Designing a minibinder against a cytochrome c domain-containing protein

The target is a cytochrome c domain-containing protein from an Acidimicrobiia bacterium.

Target sequence: MMRTARGLMMALLIGLTACSTSASPDVTKARDPASVEAGSVLYDANCARCHGADLAGGRGQSGGIAPSLVAKVGSDDGVLIEIVKRGAGLGMPAFATQLAESEIASIIDYVRRVQADQLEE

Starting binder sequence: QPSPSRRRYMKALQELKENRPELKGRYEEIIEKDPEARRLIDAWEEAFDNLDKVSLEELEELEDAEQEYIGDKLEELFEEYEAENQ

Here is the predicted structure of the unmutated complex.
């Protein structure tokens, strides 16, 4: 009658290993629909060429990789906004002189909407 | 404010694009095949994929390293090209 204790221990171990990396709470934070809509337009105009219309990633400006944005769930909004402002690596240009911070924030609102939609499936 | 490495790299890249477009293939070989360039780019890409565990300062240090190396390689390429065509 000692076999039932093993099932509980395995469930506990599986649960502990699943928590090592988690999405930022910003992924599911409520977003203003008007900001999301403005962000989708700005994304198409400024970002989709490299990151894809589906946010799945692609080729960067100078031959590097433009990463999947739907996979960027671990970083907070502030980190993502700063990266868009200053540029990244060899291939992502800085946008701080071309886009206002509110416009960059709207792009992030749109990205988060897409991320959240993928979690709901 | 861009780091010195970023300013040098961006200047070299602009020189390539505007004044030395025939060297684009050589730049692409550096990015794709130079072992040290690949090591530095791969390290940056790994850090960028793990921003929940890597600080922006750490990411910037890796960016500076790759941009310094690639900037140096571009400047060497320009010097070699000019010497060959003098």
């Amino acid at each position: 009658m000692m076999r039932t204790a093993r099932g509980l221990m395995m469930a506990l171990l599986i649960g502990l290993t699943a928590c090592s990396t988690s999405a930022s709470p910003d992924v599911t934070k409520a977003r203003d629909p008007a900001s999301v809509e403005a962000g989708s337009v700005l994304y198409d105009a400024n970002c989709a060429r490299c990151h894809g219309a589906d946010l799945a990633g692609g080729r960067g400006q100078s031959g590097g990789i433009a990463p999947s944005l739907v996979a960027k769930v671990g970083s907070d909004d502030g980190v993502l906004i700063e990266i868009v402002k200053r540029g990244a690596g060899l291939g992502m240009p800085a946008f701080a002189t071309q886009l206002a911070e509110s416009e960059i924030a709207s792009i992030i609102d749109y990205v988060r909407r897409v991320q959240a939609d993928q979690l709901e499936e | 404010q861009p780091s010195p490495s970023r300013r040098r790299y961006m200047k070299a890249l602009q020189e390539l694009k505007e004044n030395r477009p025939e060297l684009k293939g050589r730049y692409e070989e550096i990015i794709e095949k130079d072992p040290e360039a690949r090591r530095l780019i791969d390290a940056w890409e790994e850090a960028f994929d793990n921003l929940d565990k890597v600080s922006l300062e750490e990411l910037e240090e890796l960016e500076d390293a790759e941009q310094e190396y690639i900037g140096d390689k571009l400047e060497e390429l320009f010097e070699e090209y000019e010497a060959e065509n003098q």

All structures here are computer models, and every effect on binding is predicted from them rather than measured.

Round 1 makes F48→E + L56→V in the starting binder, the first template. F48, in helix 3, lies against target P67, K72 and I83 and makes a backbone hydrogen bond to K72. L56, in helix 4, meets target V79, E82 and I83. How does the pair fare?

Result: Computed binding drops sharply, and the model cannot place the binder reliably. A charge and a shorter side chain probably cover the nonpolar patch around target I83 poorly.

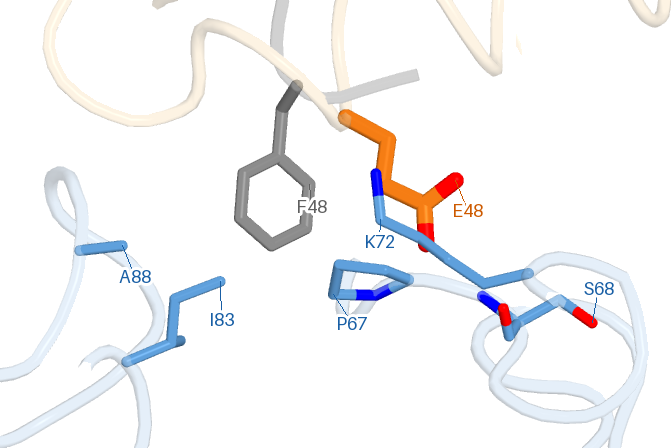
F48→E near target P67, K72 and I83, with the old side chain gray, the new one orange and target residues blue. In every panel, a dashed line is a polar contact in that particular model; some don't hold up in repeat predictions, and the text doesn't count them.

Round 2 tries E66→M + Q67→L in helix 4. E66 rests on target L90, and Q67 hydrogen-bonds to the backbone of target G89. What follows when both become nonpolar?

Result: A plain predicted gain, and this becomes the template. M66 covers G89 and L90, while L67 only grazes them. Binder R6 also engages target A88 and G89. Methionine plausibly suits the exposed leucine better than a carboxylate does, though the substitutions are not separated.

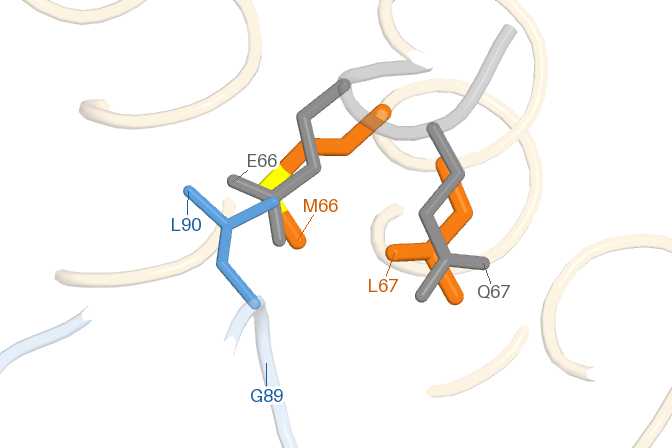
E66→M + Q67→L beside target G89 and L90.

Round 3 brings Y9→I + I70→H. Y9, in helix 1, touches target L90 and hydrogen-bonds to its backbone, and I70, in helix 4, leans on the same leucine. Does computed binding go up or down?

Result: It goes down. H70 still meets L90, but I9 loses the hydrogen bond and scarcely reaches it, and binder I41 loses contact too. The nonpolar enclosure around L90 appears to loosen.

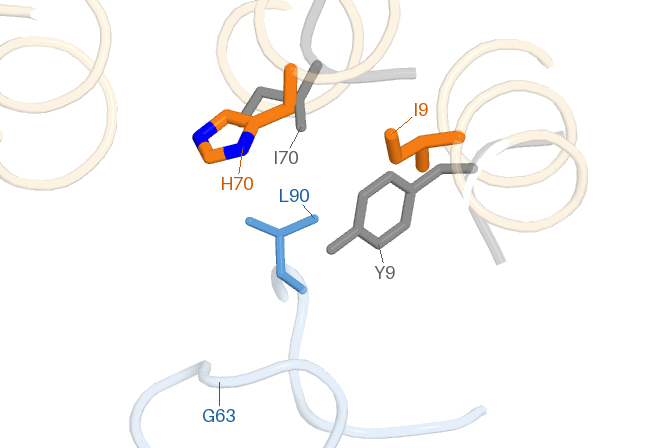
Y9→I + I70→H with target G63 and L90.

Round 4 tests Y27→F + L56→Y. Y27, in helix 2, has no consistent contact with the target, while L56 sits on target V79 and E82. Where does this variant rank?

Result: Lower than the template. F27 stays off the interface, and Y56 keeps E82 but leaves V79. The ring may fit this spot less well than leucine, although an effect of F27 on the fold cannot be excluded.

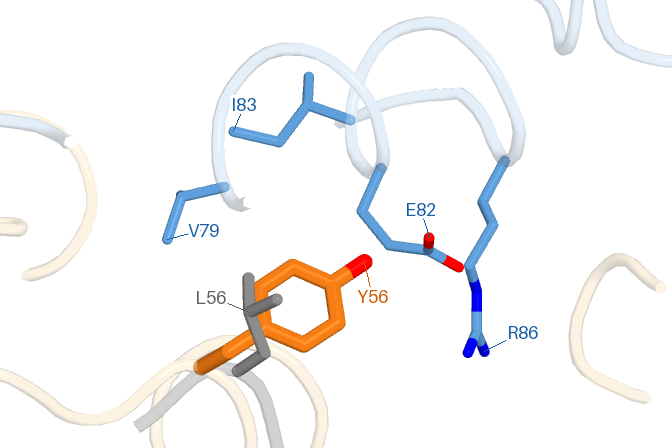
L56→Y among target V79, E82, I83 and R86.

Round 5 combines L59→I + M66→F in helix 4. L59 only brushes target R86, whereas M66 lies across target G89 and L90. What does this exchange of nonpolar side chains do?

Result: It brings a large predicted loss, with no dependable docking. A rigid ring may fit where flexible methionine lay only with difficulty, or isoleucine's branching may disturb the helix.

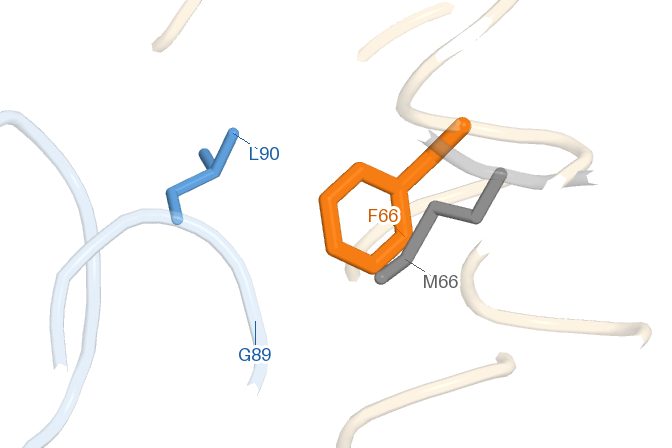
M66→F next to target G89 and L90.

Round 6 introduces E60→F + E63→N, also in helix 4. E60 forms a salt bridge with target R86, and E63 touches target A88 and hydrogen-bonds to the backbone of G89. What is the effect of replacing both acids?

Result: Computed binding goes up, and both substitutions enter the template. F60 spreads over E82, I83 and R86, and N63 keeps the bond to G89. Binder L59 now reaches I83, and binder R6 bonds to the R86 backbone. Burying this stretch of target helix seems worth more than an exposed salt bridge.

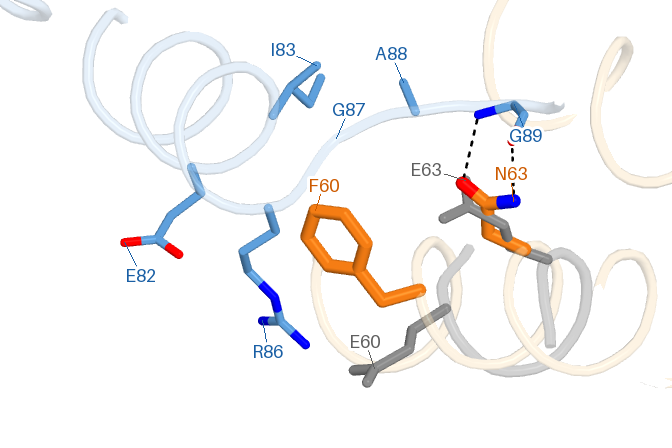
E60→F + E63→N facing target E82, I83, R86, A88 and G89.

Round 7 makes R6→F + F60→E. R6, in helix 1, hydrogen-bonds to the backbone of target R86, G89 and M92 and lies along G87 and A88. F60 covers target E82, I83 and R86. Gain or loss?

Result: A large predicted loss. F6 touches G87 and P93 but cannot donate side-chain hydrogen bonds. E60 restores the salt bridge to R86 while giving up E82 and I83. Both changes probably contribute.

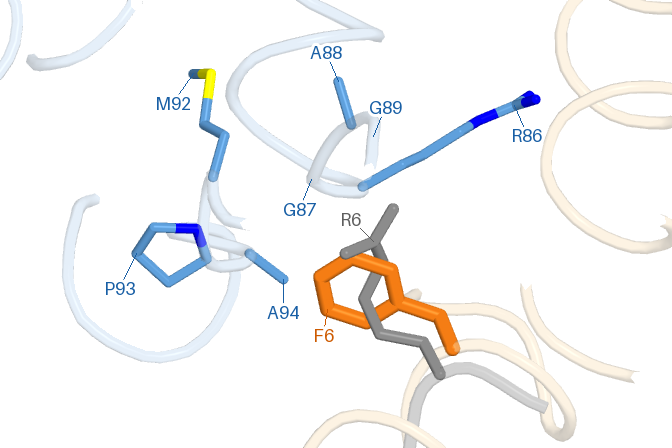
R6→F by the target loop containing R86, G87, G89, M92 and P93.

Round 8 pairs F48→M + F60→N. F48 touches target K72 and bonds to it through the backbone, and F60 lies on target E82, I83 and R86. How does the design do without these rings?

Result: It ranks lower. M48 keeps the backbone bond and shifts onto I83, while N60 retains only R86. The lost cover at position 60 is a likely cause, but M48 may share in it.

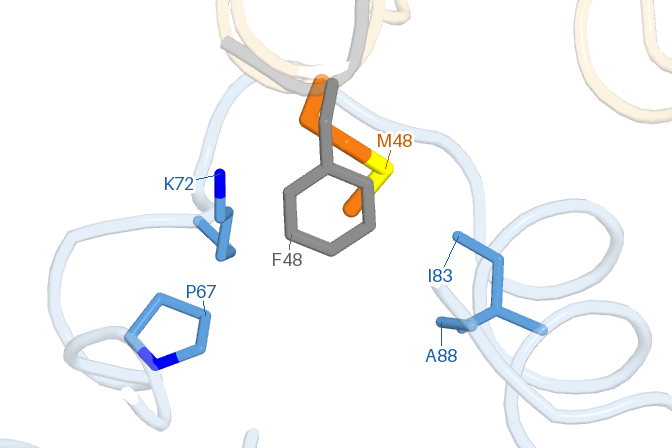
F48→M near target P67, K72, I83 and A88.

Round 9 tries F60→Q + M66→Y, replacing the side chains that meet target E82, I83 and R86 and target G89 and L90, respectively. What happens when the aromatic ring changes position?

Result: Computed binding falls steeply, and no trustworthy complex emerges. Glutamine offers less nonpolar surface, and tyrosine may share phenylalanine's apparent difficulty at position 66.

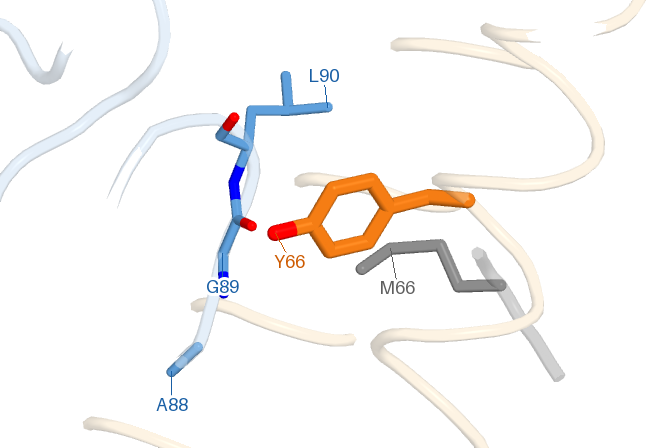
M66→Y beside target A88, G89 and L90.

Round 10 tests R6→S + K17→Q in helix 1. R6 bonds to the backbone of target R86, G89 and M92, while K17 has no regular partner on the target. Which way does the prediction move?

Result: Toward weaker binding. Q17 gains a hydrogen bond to the backbone of target Q61, but S6 has no lasting contact. Serine is presumably too short to reach the backbone that arginine holds.

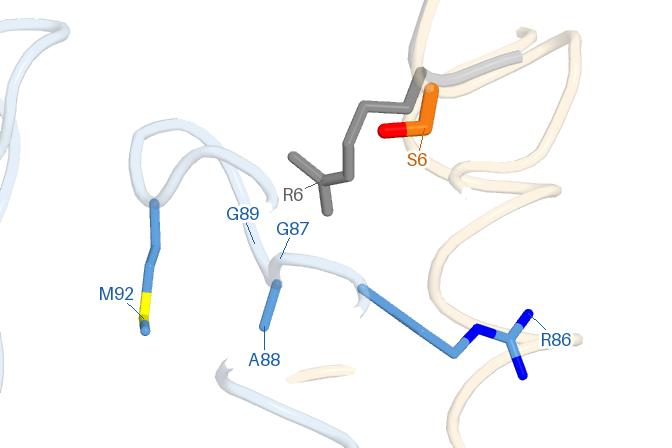
R6→S opposite target R86, G87, A88, G89 and M92.

Round 11 makes L51→K + D52→N in helix 3. L51 rests against target S75 and I83, and D52 just skims target G74. How does this more positive variant compare?

Result: It ranks far lower. K51 meets G74 and S75 and forms a salt bridge with target D76, but leaves I83, and N52 loses its contact. Binder F48 gives up its bond to K72, and binder L59 slips off I83. The new ion pair seemingly cannot repay that disruption.

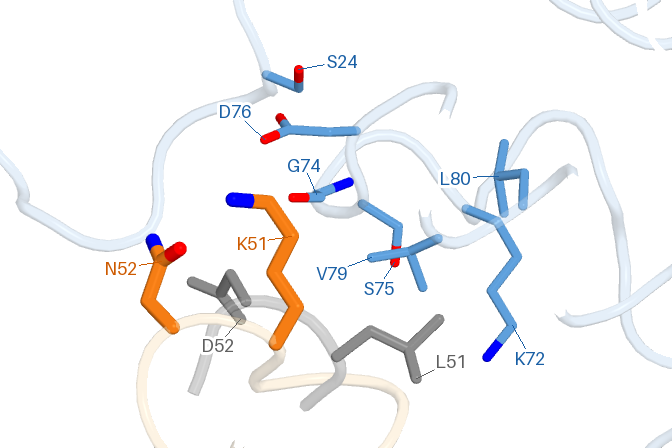
L51→K + D52→N near target K72, G74, S75 and D76.

Round 12 applies L51→N + F60→K. Both old residues touch target I83, with L51 also meeting S75 and F60 also meeting E82 and R86. What do polar replacements yield?

Result: A severe predicted loss, with the binder's placement left uncertain. Both take nonpolar cover from I83, and lysine could also be repelled by R86.

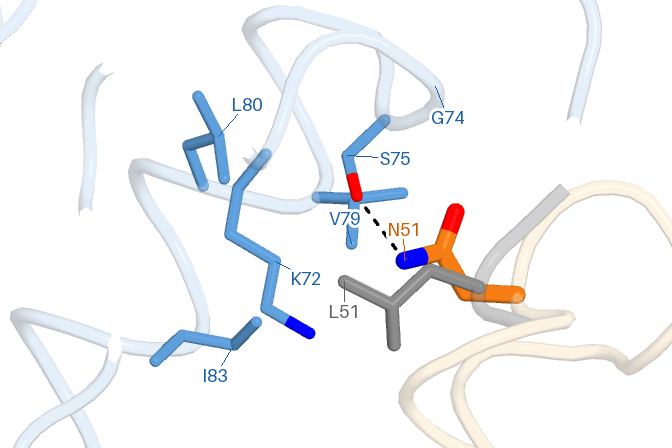
L51→N among target S75, V79, L80 and I83.

Round 13 shrinks side chains in helix 3 with W44→T + L51→A. W44 lies over target A88 and G89, and L51 over target S75 and I83. Where does that leave computed binding?

Result: Higher, so this is the new template. T44 only grazes G89, and A51 lightly touches S75, V79 and I83. Binder F48 moves from K72 onto A88, keeping its backbone bond, while binder D52 reaches G74 and binder Q1 reaches target A96. Less bulk may let neighbors settle closer, though neither substitution can be credited alone.

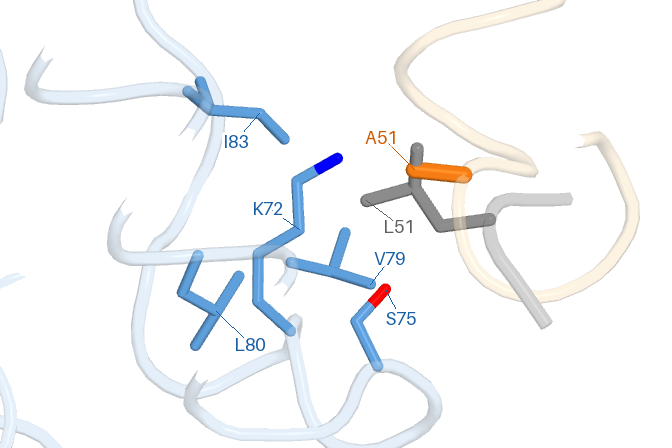
L51→A with target S75, V79 and I83.

Round 14 tries A51→V + L56→E. A51 is in faint contact with target S75, V79 and I83, and L56 sits on target V79 and E82. How does the variant rank?

Result: Below the template. V51 meets S75, while E56 leaves V79 and sets its negative charge beside E82. Binder D52 loses its hold on G74 and S75. Charge repulsion and renewed crowding are both plausible causes.

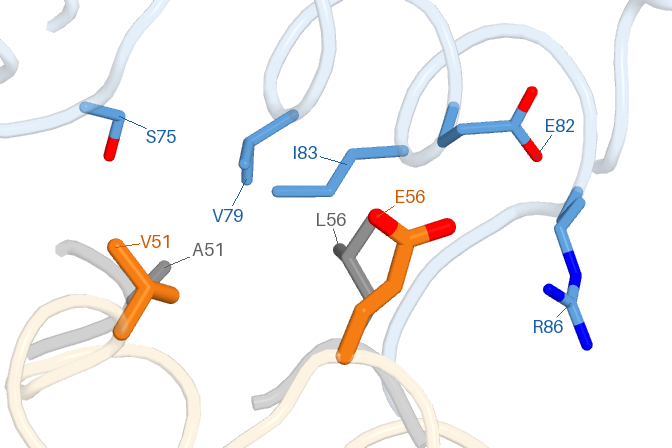
A51→V + L56→E near target S75, V79 and E82.

Round 15 makes R39→K + M66→E. R39, in helix 3, has no persistent target contact, and M66 covers target G89 and L90. What comes of this pair?

Result: Computed binding goes far down, and the model finds no convincing arrangement. A carboxylate beside L90 is the likelier cause. However, the starting binder docks with E66, so the contacts do not fully explain a loss this large.

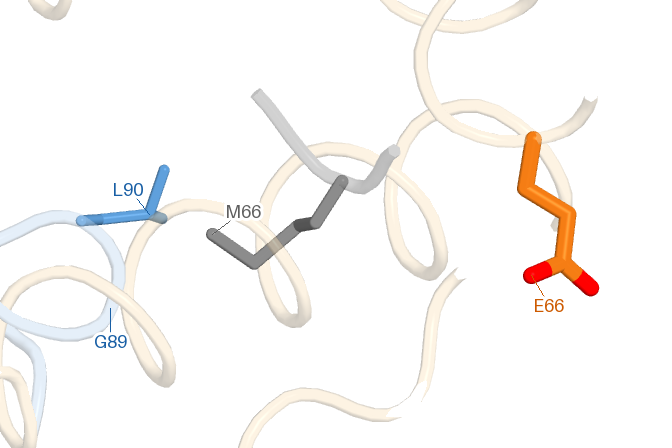
M66→E by target G89 and L90, with the variant overlaid on the template's pose.

Round 16 returns helix 4 positions to their starting residues with F60→E + M66→E. F60 covers target E82, I83 and R86, and M66 covers target G89 and L90. What does the prediction show?

Result: A large loss, again without a credible complex. Charges replace nonpolar contacts at both the target's helix and its loop, which probably leaves too little to hold this template in place.

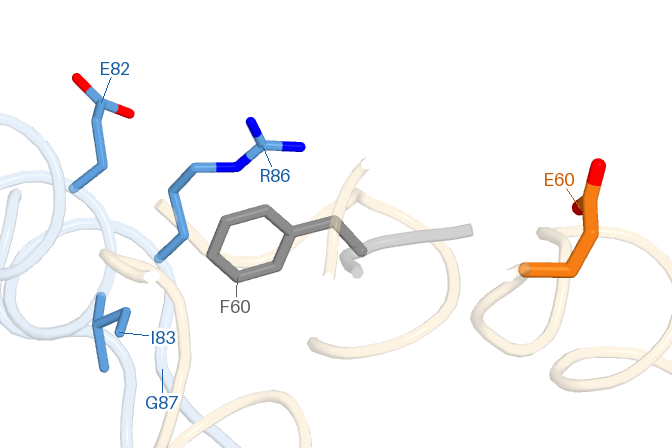
F60→E by target E82, I83 and R86, with the variant overlaid on the template's pose.

Round 17 tests D49→E + L56→A. D49, in helix 3, forms a salt bridge with target K72, and L56 touches target V79 and E82. What happens when one lengthens and the other shortens?

Result: The design ranks lower. E49 hardly reaches K72, A56 has no stable contact, and binder D52 loses its backbone bond to target S75. Length appears to matter at both positions, even with the charge preserved.

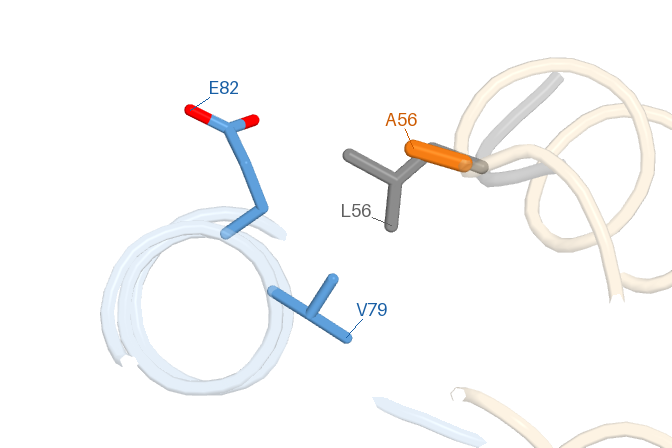
L56→A opposite target V79 and E82.

Round 18 makes E45→D + I70→M. E45, in helix 3, has no consistent target contact, and I70 leans on target L90. How does computed binding respond?

Result: It stays about level, and the template is kept. D45 remains off the interface and M70 still meets L90, so either nonpolar side chain seems adequate there.

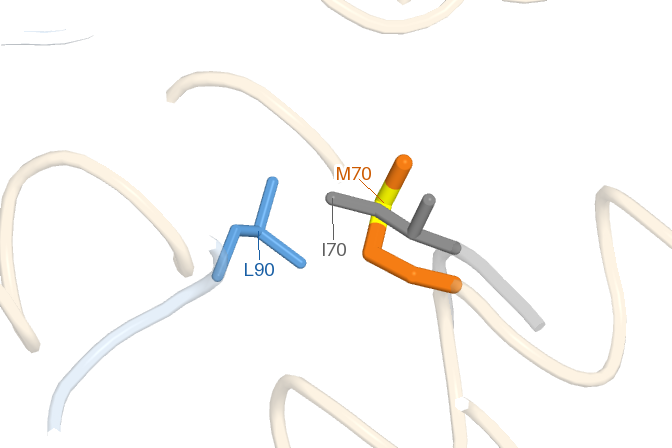
I70→M against target L90.

The best design comes from round 13 and carries W44→T + L51→A + E60→F + E63→N + E66→M + Q67→L. It ranks far above the start, with a confidently predicted interface.

Final binder sequence: QPSPSRRRYMKALQELKENRPELKGRYEEIIEKDPEARRLIDATEEAFDNADKVSLEELFELNDAMLEYIGDKLEELFEEYEAENQ

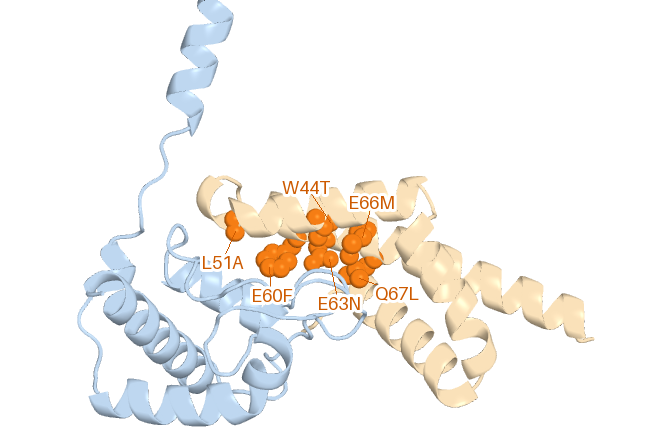
The whole final complex, with the target pale blue, the binder pale orange and side chains that differ from the start as orange spheres.

Since every round changes two residues, preferences at single positions remain inferences. The predictions favor nonpolar cover of two target sites. On the helix bearing V79, E82, I83 and R86, they favor binder L56, L59 and F60, with F48 bridging I83 and A88. Around target L90, they favor binder Y9, I41, a flexible M66 and isoleucine or methionine at 70.

Polar contacts frame these sites. Binder R6 and N63 hydrogen-bond to the backbone of the target loop around G89, D49 pairs with target K72, and D52 meets target G74 and S75. Small residues at binder positions 44 and 51 are favored as a pair.

The predictions argue against losing arginine at binder position 6, placing long or polar side chains at 51, replacing leucine at 56, putting polar or charged residues at 60, and using rings or glutamate at 66. They also disfavor giving up nonpolar contact with target I83 for a salt bridge.